# Mutations in an antibody Fv against a rosid pentatricopeptide repeat-containing protein

Target, a pentatricopeptide repeat-containing protein from rosids: MSDKNVLTWTAMVTGLAIHGRGKEAIRLLDLMRVCDVKPNAVTFSSLFSACCHAGLVEEGLGLFDNMKSKWDLEPNIQHYGCIVDLLGRAGHLNEAYEFIMGMPVKPDAILWRSLLSACNVHEDVVMVRRWGRSSSSYSQS

Starting Fv, numbered sequentially along each chain: VH: QVQLVQSGGGVVQPGRSLKLSCLASGYTFTYSWMNWVKQRPGRGLEWIGRIWPSINLIHYNQDFKDRFTISRDKSKNTLYLQMNSLRPEDTAVYYCARLYNDGLADWGQGTLVTVSS VL: DIQMTQSPSTLSASVGDRVTITCKASENIDYKLSWYQQKPGKAPKLLIYGASSLQTGVPSRFSGSGSGTDFTLTISSLQPDDFATYYCGQNYGPTITFGQGTKVEVK

Folding the sequences together gives this model.
Amino acid sequence: MSDKNVLTWTAMVTGLAIHGRGKEAIRLLDLMRVCDVKPNAVTFSSLFSACCHAGLVEEGLGLFDNMKSKWDLEPNIQHYGCIVDLLGRAGHLNEAYEFIMGMPVKPDAILWRSLLSACNVHEDVVMVRRWGRSSSSYSQS
Amino acid sequence: QVQLVQSGGGVVQPGRSLKLSCLASGYTFTYSWMNWVKQRPGRGLEWIGRIWPSINLIHYNQDFKDRFTISRDKSKNTLYLQMNSLRPEDTAVYYCARLYNDGLADWGQGTLVTVSS
Amino acid sequence: DIQMTQSPSTLSASVGDRVTITCKASENIDYKLSWYQQKPGKAPKLLIYGASSLQTGVPSRFSGSGSGTDFTLTISSLQPDDFATYYCGQNYGPTITFGQGTKVEVK
């Protein structure tokens, strides 16, 4: 498969995502499979953005499930961050915190700030305190 | 209120397989780290691995990765441990546990697996 | 993997004693240390999480302290119900590892 084909499909996914057409963006992934075009890490980042913007929590979680099982792609820190953002926007703040604590890559300061931003939106003071304790060692680097 | 009910243990011969079950209730199963822990008779605790069920994200202790498989059925709120090529040293009580508050806050009652003959 | 070393392995004590159990991590684990109590034939029970936070329903005679690599569980006045085995466990990385356990038994 040509890299230009993946870039074109990914640009289409991104375009649908910024216009709030999350379900159509997800259907493009199915079309990529039918057309024998392998998605890459950027394709999935765009799909997760589409899910976050459209409030498609279960669909986004399903896409993450498929990255390794269906496409043999290892999620990176940005993809884990998308799951945190998805859970946080849906108000699952406790679950987002617990996810960070057990994920197989070390969280960075940007990830923790994303959770804090979600806590402020949902006015969750308990999570702000937990964030402060958990992020102290990362903020110094 | 959180309950983890285990089943599927028993006595098996070396080289055989066994699948353990852990039925979860009282919390959102799919949005929690679920763990398996081994304890040999008279020994300490040994972590096998964990799963985040909603995305099937699994991380293993390397000592178990080749023979043990963690899985789940989201519709049944059930966690599984598939144990293959069993050895006498796999004789142990196996616990499922939920990670919460930065610790293993909720535990199943344990399932005894005996590998002998 | 992060190794957890507990001391002592066995501790003989009487009701009313102050009991101290230590746990040392092979590398900095910040505050990601938990303490568990286990009685024969029973599942472990979480006592302390985040090094020093008391789990709901755990008596206040239990306390935890430390950060980084050195951690301590203290029972201020041992009760008959406290004769058990105690484990520390870390949850800093993607893997969980436990100390080898400390058995607190009747003197």

All structures and outcomes were computed rather than measured, with each effect inferred by comparing predicted interfaces.

## Trial 1: heavy Tyr31Arg

Heavy Tyr31, in CDR-H1, hydrogen-bonded to target Glu58 and packed against Leu61, Leu87, His92 and Glu95. With arginine here, engagement with the target was predicted to be enhanced, and the variant became the working design.

Arg31 formed salt bridges with target Glu58 and Glu95 and still lay against Leu61. Pairing a positive charge with these acids probably outweighed the loss of some ring packing and of heavy Tyr100's contact with target Asn94.

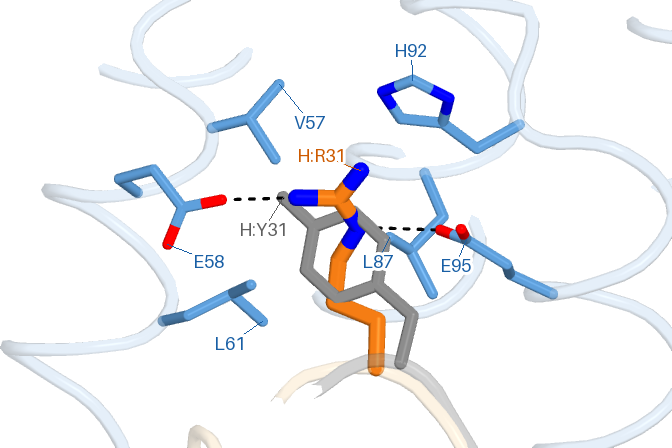
Heavy Tyr31Arg near target Glu58, Leu61 and Glu95, with the old side chain gray, the new one orange and target residues blue. Only one of the repeated predictions is pictured each time, with dashes for its possible hydrogen bonds; the description keeps to bonds found in a majority of the models.

## Trial 2: light Pro94Leu

Light Pro94, in CDR-L3, rested against Pro104 in a target loop. Relative to the working design, leucine seemed to favor complex formation in the model, and it was carried forward.

Leu94 covered target Gly102 as well as Pro104, and heavy His59 gained a hydrogen bond to the Gly102 backbone. Heavy Tyr100 regained some contact, while heavy Trp33 and Leu57 lost some. The longer nonpolar side chain may have seated the loop better.

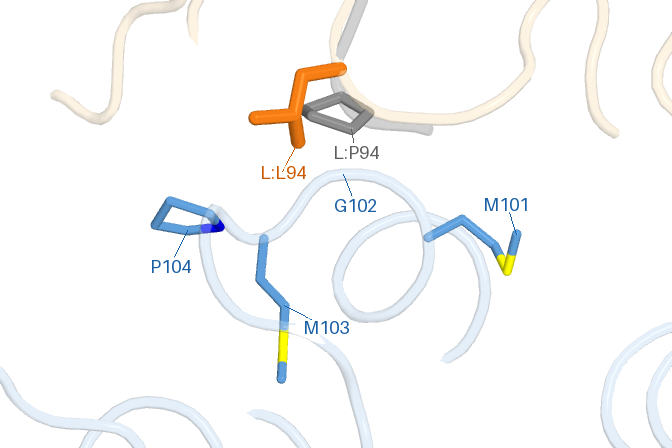
Light Pro94Leu beside the target stretch from Met101 to Pro104.

## Trial 3: heavy Ser54Tyr

Heavy Ser54, in CDR-H2, sat against the helical target residue Leu61. Taken on its own, tyrosine appeared to disfavor predicted binding strongly, and serine was retained.

The variant could not be placed reliably on the target, so its contacts were unknown. A large ring may simply not have fitted so close to the helix.

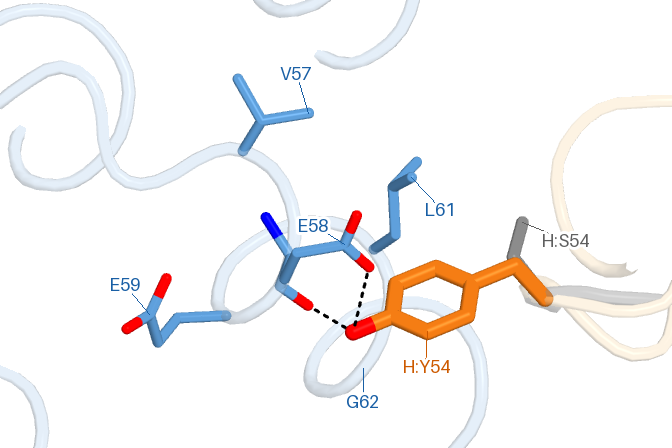
Heavy Ser54Tyr with target Val57, Glu58 and Leu61.

## Trial 4: light Tyr31His/Gly93Gln

Light Tyr31, in CDR-L1, lay against target Arg133, while light Gly93, in CDR-L3, only grazed Met101. Together, the mutations were predicted to be neutral for binding, and neither was kept.

His31 preserved the contact with target Arg133, and Gln93 merely brushed Met101 and Gly102. Exchanging rings and adding an amide apparently left the interface much as it was.

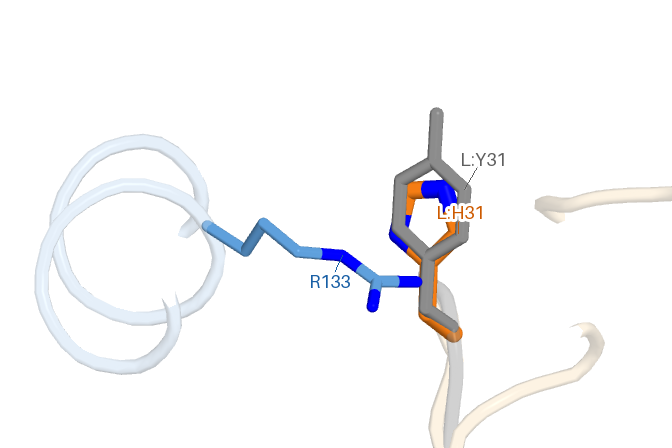
Light Tyr31His next to target Arg133.

## Trial 5: heavy Tyr100Arg

Heavy Tyr100, in CDR-H3, packed against target Asn94. The computed binding outlook for arginine was neutral, so the working design stayed unchanged.

Arg100 made only glancing contact with target Asn94 and Glu98. No salt bridge formed despite the nearby acid, and the tyrosine's packing seemed dispensable.

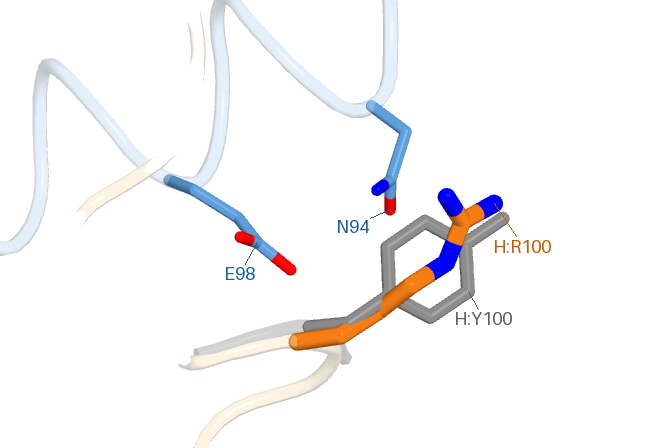
Heavy Tyr100Arg near target Asn94 and Glu98.

## Trial 6: heavy Arg31Tyr

In the working design, heavy Arg31 paired with target Glu58 and Glu95, packed on Leu61 and hydrogen-bonded to His92. Restoring tyrosine was predicted to impair engagement, and arginine stayed.

Tyr31 recovered its broad packing and its hydrogen bond to target Glu58, but the salt bridges disappeared, as did heavy His59's contacts with target Gly102 and Pro104. As in the first trial, charge pairing seemed more valuable here than aromatic surface.

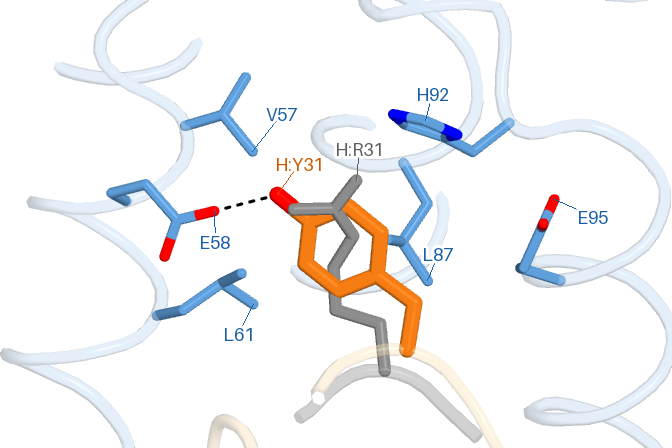
Heavy Arg31Tyr among target Glu58, Leu61, Leu87, His92 and Glu95.

## Trial 7: heavy Leu57Met

Heavy Leu57, in CDR-H2, nestled against target Phe99 and Pro104. Compared with the working design, methionine seemed to disfavor the modelled complex, and it was dropped.

Met57 kept those partners and also reached target Tyr80, so the contacts did not explain the decline. Ordering a more flexible side chain may have carried a cost.

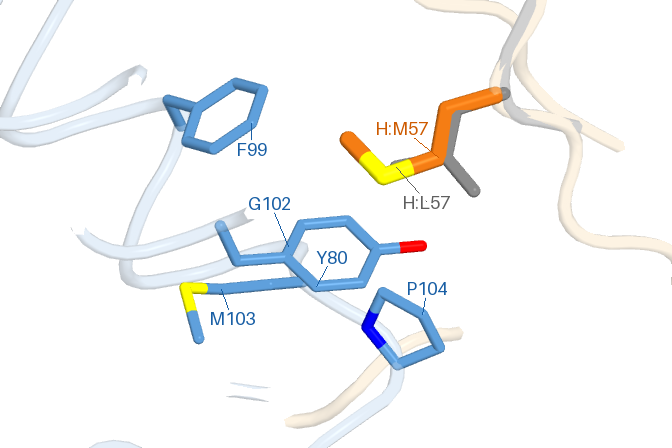
Heavy Leu57Met with target Tyr80, Phe99 and Pro104.

## Trial 8: light Gly50Leu

Light Gly50, in CDR-L2, had only a marginal contact with target Arg133. By itself, leucine appeared neutral for predicted binding and was not adopted.

Leu50 skimmed target Arg130 instead, and heavy Tyr100 lost its packing on target Asn94. This charged edge of the site probably offered little surface for a leucine to bury.

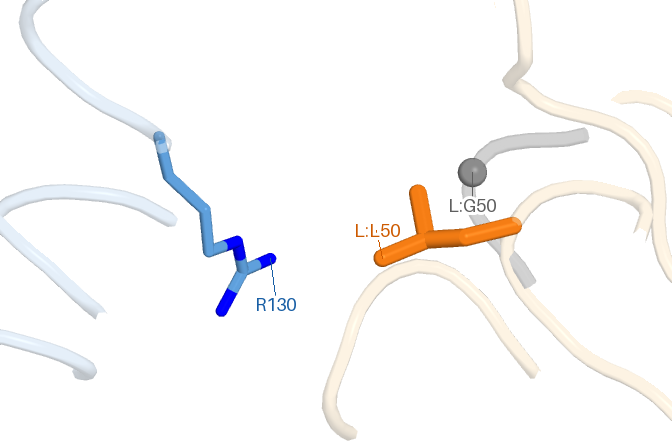
Light Gly50Leu near target Arg130.

## Trial 9: heavy Ile55Glu

Heavy Ile55, in CDR-H2, packed into a patch formed by target Leu61, Phe64 and Phe99. Glutamate was predicted to be highly detrimental to binding, and isoleucine remained.

No dependable binding pose emerged. Burying a carboxylate among nonpolar side chains would mean stripping away its water without giving it a partner, which was the likely problem.

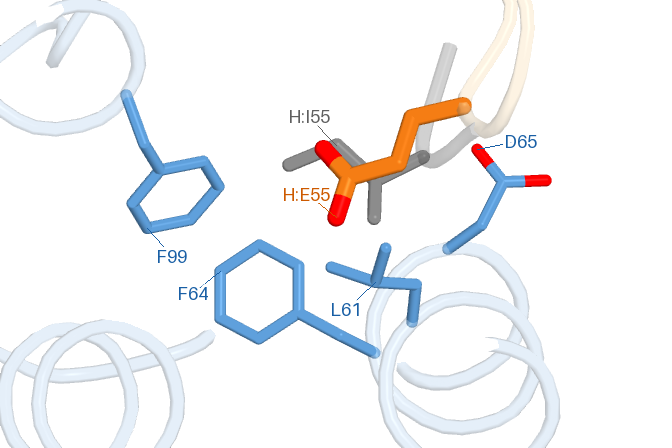
Heavy Ile55Glu with target Leu61, Phe64, Asp65 and Phe99.

## Trial 10: heavy Ser54Ala/Tyr100Arg

Heavy Ser54 touched target Leu61, and heavy Tyr100 touched target Asn94. The computed binding outlook for the pair was positive, and both mutations entered the working design.

Ala54 stayed against target Leu61, while Arg100 again only grazed Asn94 and Glu98. Heavy Trp52 traded its packing on target Glu95 and Glu98 for Leu61 and Leu87, a better chemical match for its ring. Because Tyr100Arg alone had been neutral, the gain probably came from alanine or from the combination. A small nonpolar side chain may have suited target Leu61 better than either serine's hydroxyl or tyrosine's bulk.

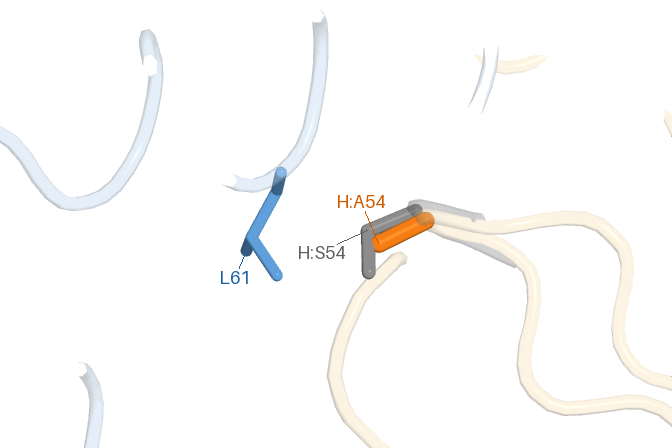
Heavy Ser54Ala beside target Leu61.

## Trial 11: heavy Arg31His/Trp33Asn

Heavy Arg31 held the salt bridges to target Glu58 and Glu95. Heavy Trp33, also in CDR-H1, hydrogen-bonded to the target Glu98 backbone and packed on Glu98 and Gly102. Replacing both was predicted to impair engagement severely, and the pair was discarded.

The model found no convincing arrangement for the complex. Histidine is shorter than arginine and mostly uncharged, and asparagine lacks tryptophan's broad face. Either loss could have mattered, and the trial did not separate them.

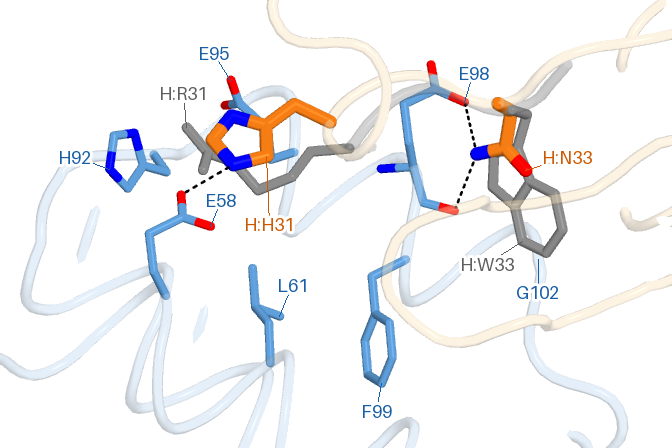
Heavy Arg31His/Trp33Asn with target Glu58, Glu95, Glu98 and Gly102.

## Trial 12: light Tyr92Phe

Light Tyr92, in CDR-L3, made no persistent contact with the target. Relative to the working design, phenylalanine seemed to leave predicted complex formation unaffected, and tyrosine was retained.

Phe92 did not engage the target either, so removing the hydroxyl presumably cost the interface nothing.

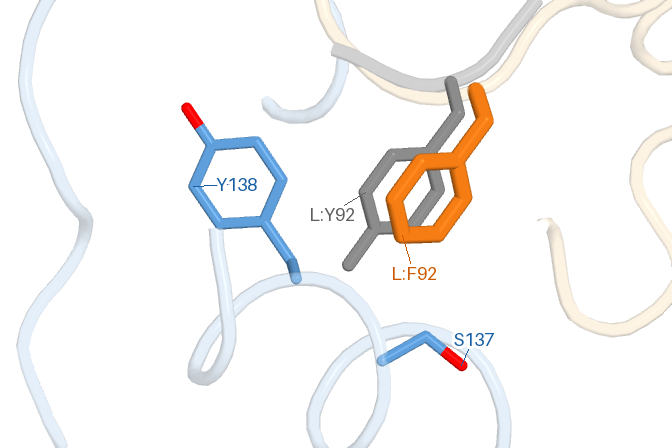
Light Tyr92Phe with target Ser137 and Tyr138.

## Trial 13: heavy Asn101Ser

Heavy Asn101, in CDR-H3, hydrogen-bonded to target Arg130 and, through its backbone, to target Glu98. On its own, serine appeared binding-neutral in the prediction and was not carried forward.

Ser101 kept the backbone bond but lost the one to target Arg130. That suggested the asparagine side chain contributed little.

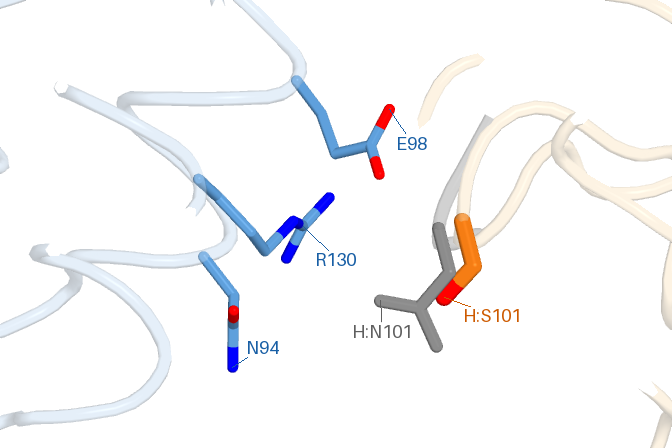
Heavy Asn101Ser near target Asn94, Glu98 and Arg130.

## Trial 14: heavy Trp33Thr/light Lys32Leu

Heavy Trp33 lay across target Glu98 and Gly102, bonding to the Glu98 backbone, while light Lys32, in CDR-L1, hydrogen-bonded to target Tyr97. The combination was predicted to be very detrimental to binding and was set aside.

Thr33 scarcely reached target Glu98, and Leu32 had no lasting contact. Heavy Asn101 also lost its backbone bond to target Glu98, although heavy Leu57 picked up Gly102. Weakened anchoring around target Tyr97 and Glu98 was a plausible cause, but neither mutation was tested alone.

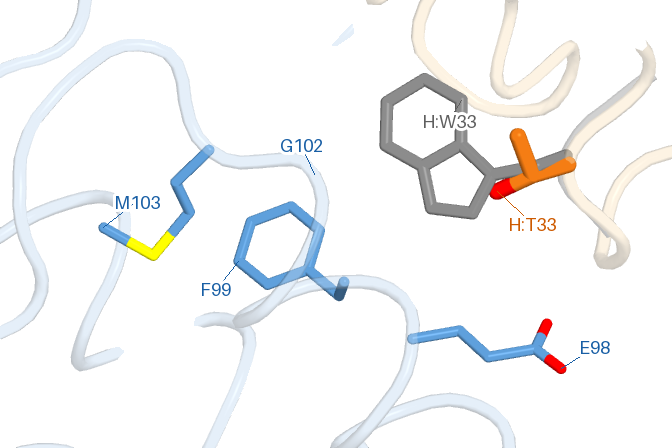
Heavy Trp33Thr with target Glu98, Phe99, Gly102 and Met103.

## Trial 15: heavy Ser32Gln/Asn101Ser

Heavy Ser32, in CDR-H1, had no regular target partner, whereas heavy Asn101 bonded to target Glu98 and Arg130. The computed binding outlook for this pair was neutral, leaving the working design as it was.

Gln32 just brushed target Glu95, and Ser101 again kept only the backbone bond to target Glu98. Neither change seemed to disturb a central interaction.

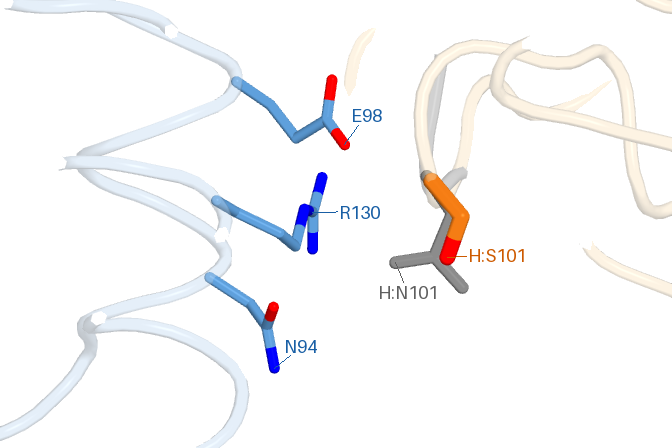
Heavy Asn101Ser, from the paired mutation, with target Asn94, Glu98 and Arg130.

## Trial 16: heavy Ile55Arg

Heavy Ile55 still sat against target Leu61, Phe64 and Phe99. With arginine in its place, engagement was predicted to be greatly impaired, and isoleucine was kept.

As with glutamate, the complex could not be modelled with confidence. Opposite charges had fared similarly, which pointed to a need for nonpolar packing, even with target Asp65 nearby.

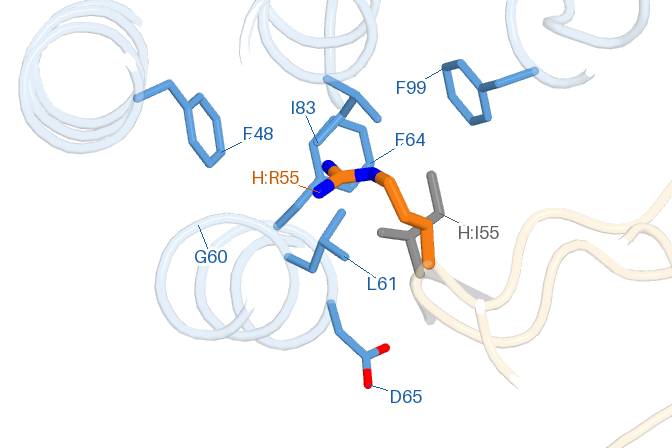
Heavy Ile55Arg laid onto the earlier design's pose, with target Leu61, Phe64, Asp65 and Phe99.

## Trial 17: heavy Ser32Gln

Heavy Ser32 made no consistent contact with the target. Against the working design, glutamine alone seemed to leave modelled complex formation unchanged, and it was not adopted.

Gln32 again only skimmed target Glu95, apparently too lightly to matter.

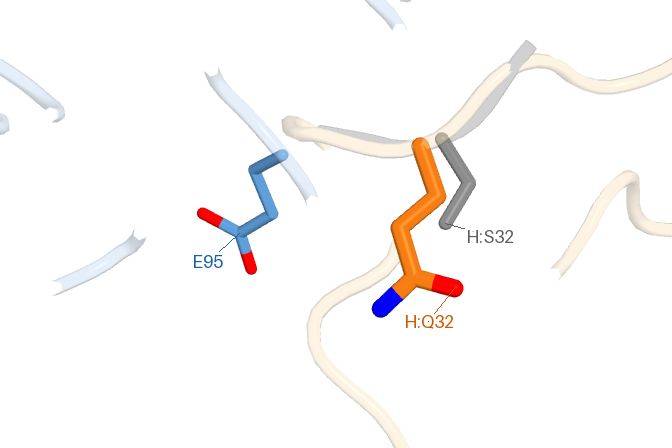
Heavy Ser32Gln near target Glu95.

## The final design

The best design was the one from trial 10, carrying heavy Tyr31Arg/Ser54Ala/Tyr100Arg and light Pro94Leu. It was predicted to bind far better than the starting Fv, with a confidently modelled interface.

Final sequence: VH: QVQLVQSGGGVVQPGRSLKLSCLASGYTFTRSWMNWVKQRPGRGLEWIGRIWPAINLIHYNQDFKDRFTISRDKSKNTLYLQMNSLRPEDTAVYYCARLRNDGLADWGQGTLVTVSS VL: DIQMTQSPSTLSASVGDRVTITCKASENIDYKLSWYQQKPGKAPKLLIYGASSLQTGVPSRFSGSGSGTDFTLTISSLQPDDFATYYCGQNYGLTITFGQGTKVEVK

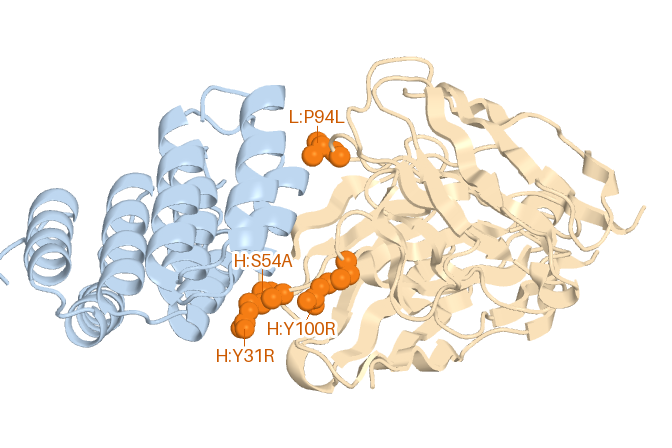
The final complex, with the target pale blue, the binder pale orange and side chains that differ from the start as orange spheres.

## What the predictions favored against this target

The predictions favored nonpolar CDR-H2 side chains against the target's hydrophobic surface. Heavy Ile55 covered target Leu61, Phe64 and Phe99, supported by heavy Trp52 and a small alanine at heavy 54. At heavy 57, leucine was preferred to methionine, and at light 94, leucine suited target Gly102 and Pro104 better than proline.

Positive charge was favored where it formed salt bridges, as heavy Arg31 did with target Glu58 and Glu95. Heavy framework residues Arg72 and Lys74 paired with target Asp65, and heavy Asp102 with target Arg130, but these were never varied. Heavy Trp33 and light Lys32 seemed worth preserving, although they were only mutated in pairs.

The substitutions tried at heavy 32, 100 and 101 and light 31, 50, 92 and 93 showed little effect of their own. The predictions argued most strongly against charge of either sign at heavy 55, a bulky ring at heavy 54, and the combinations that shrank heavy Trp33.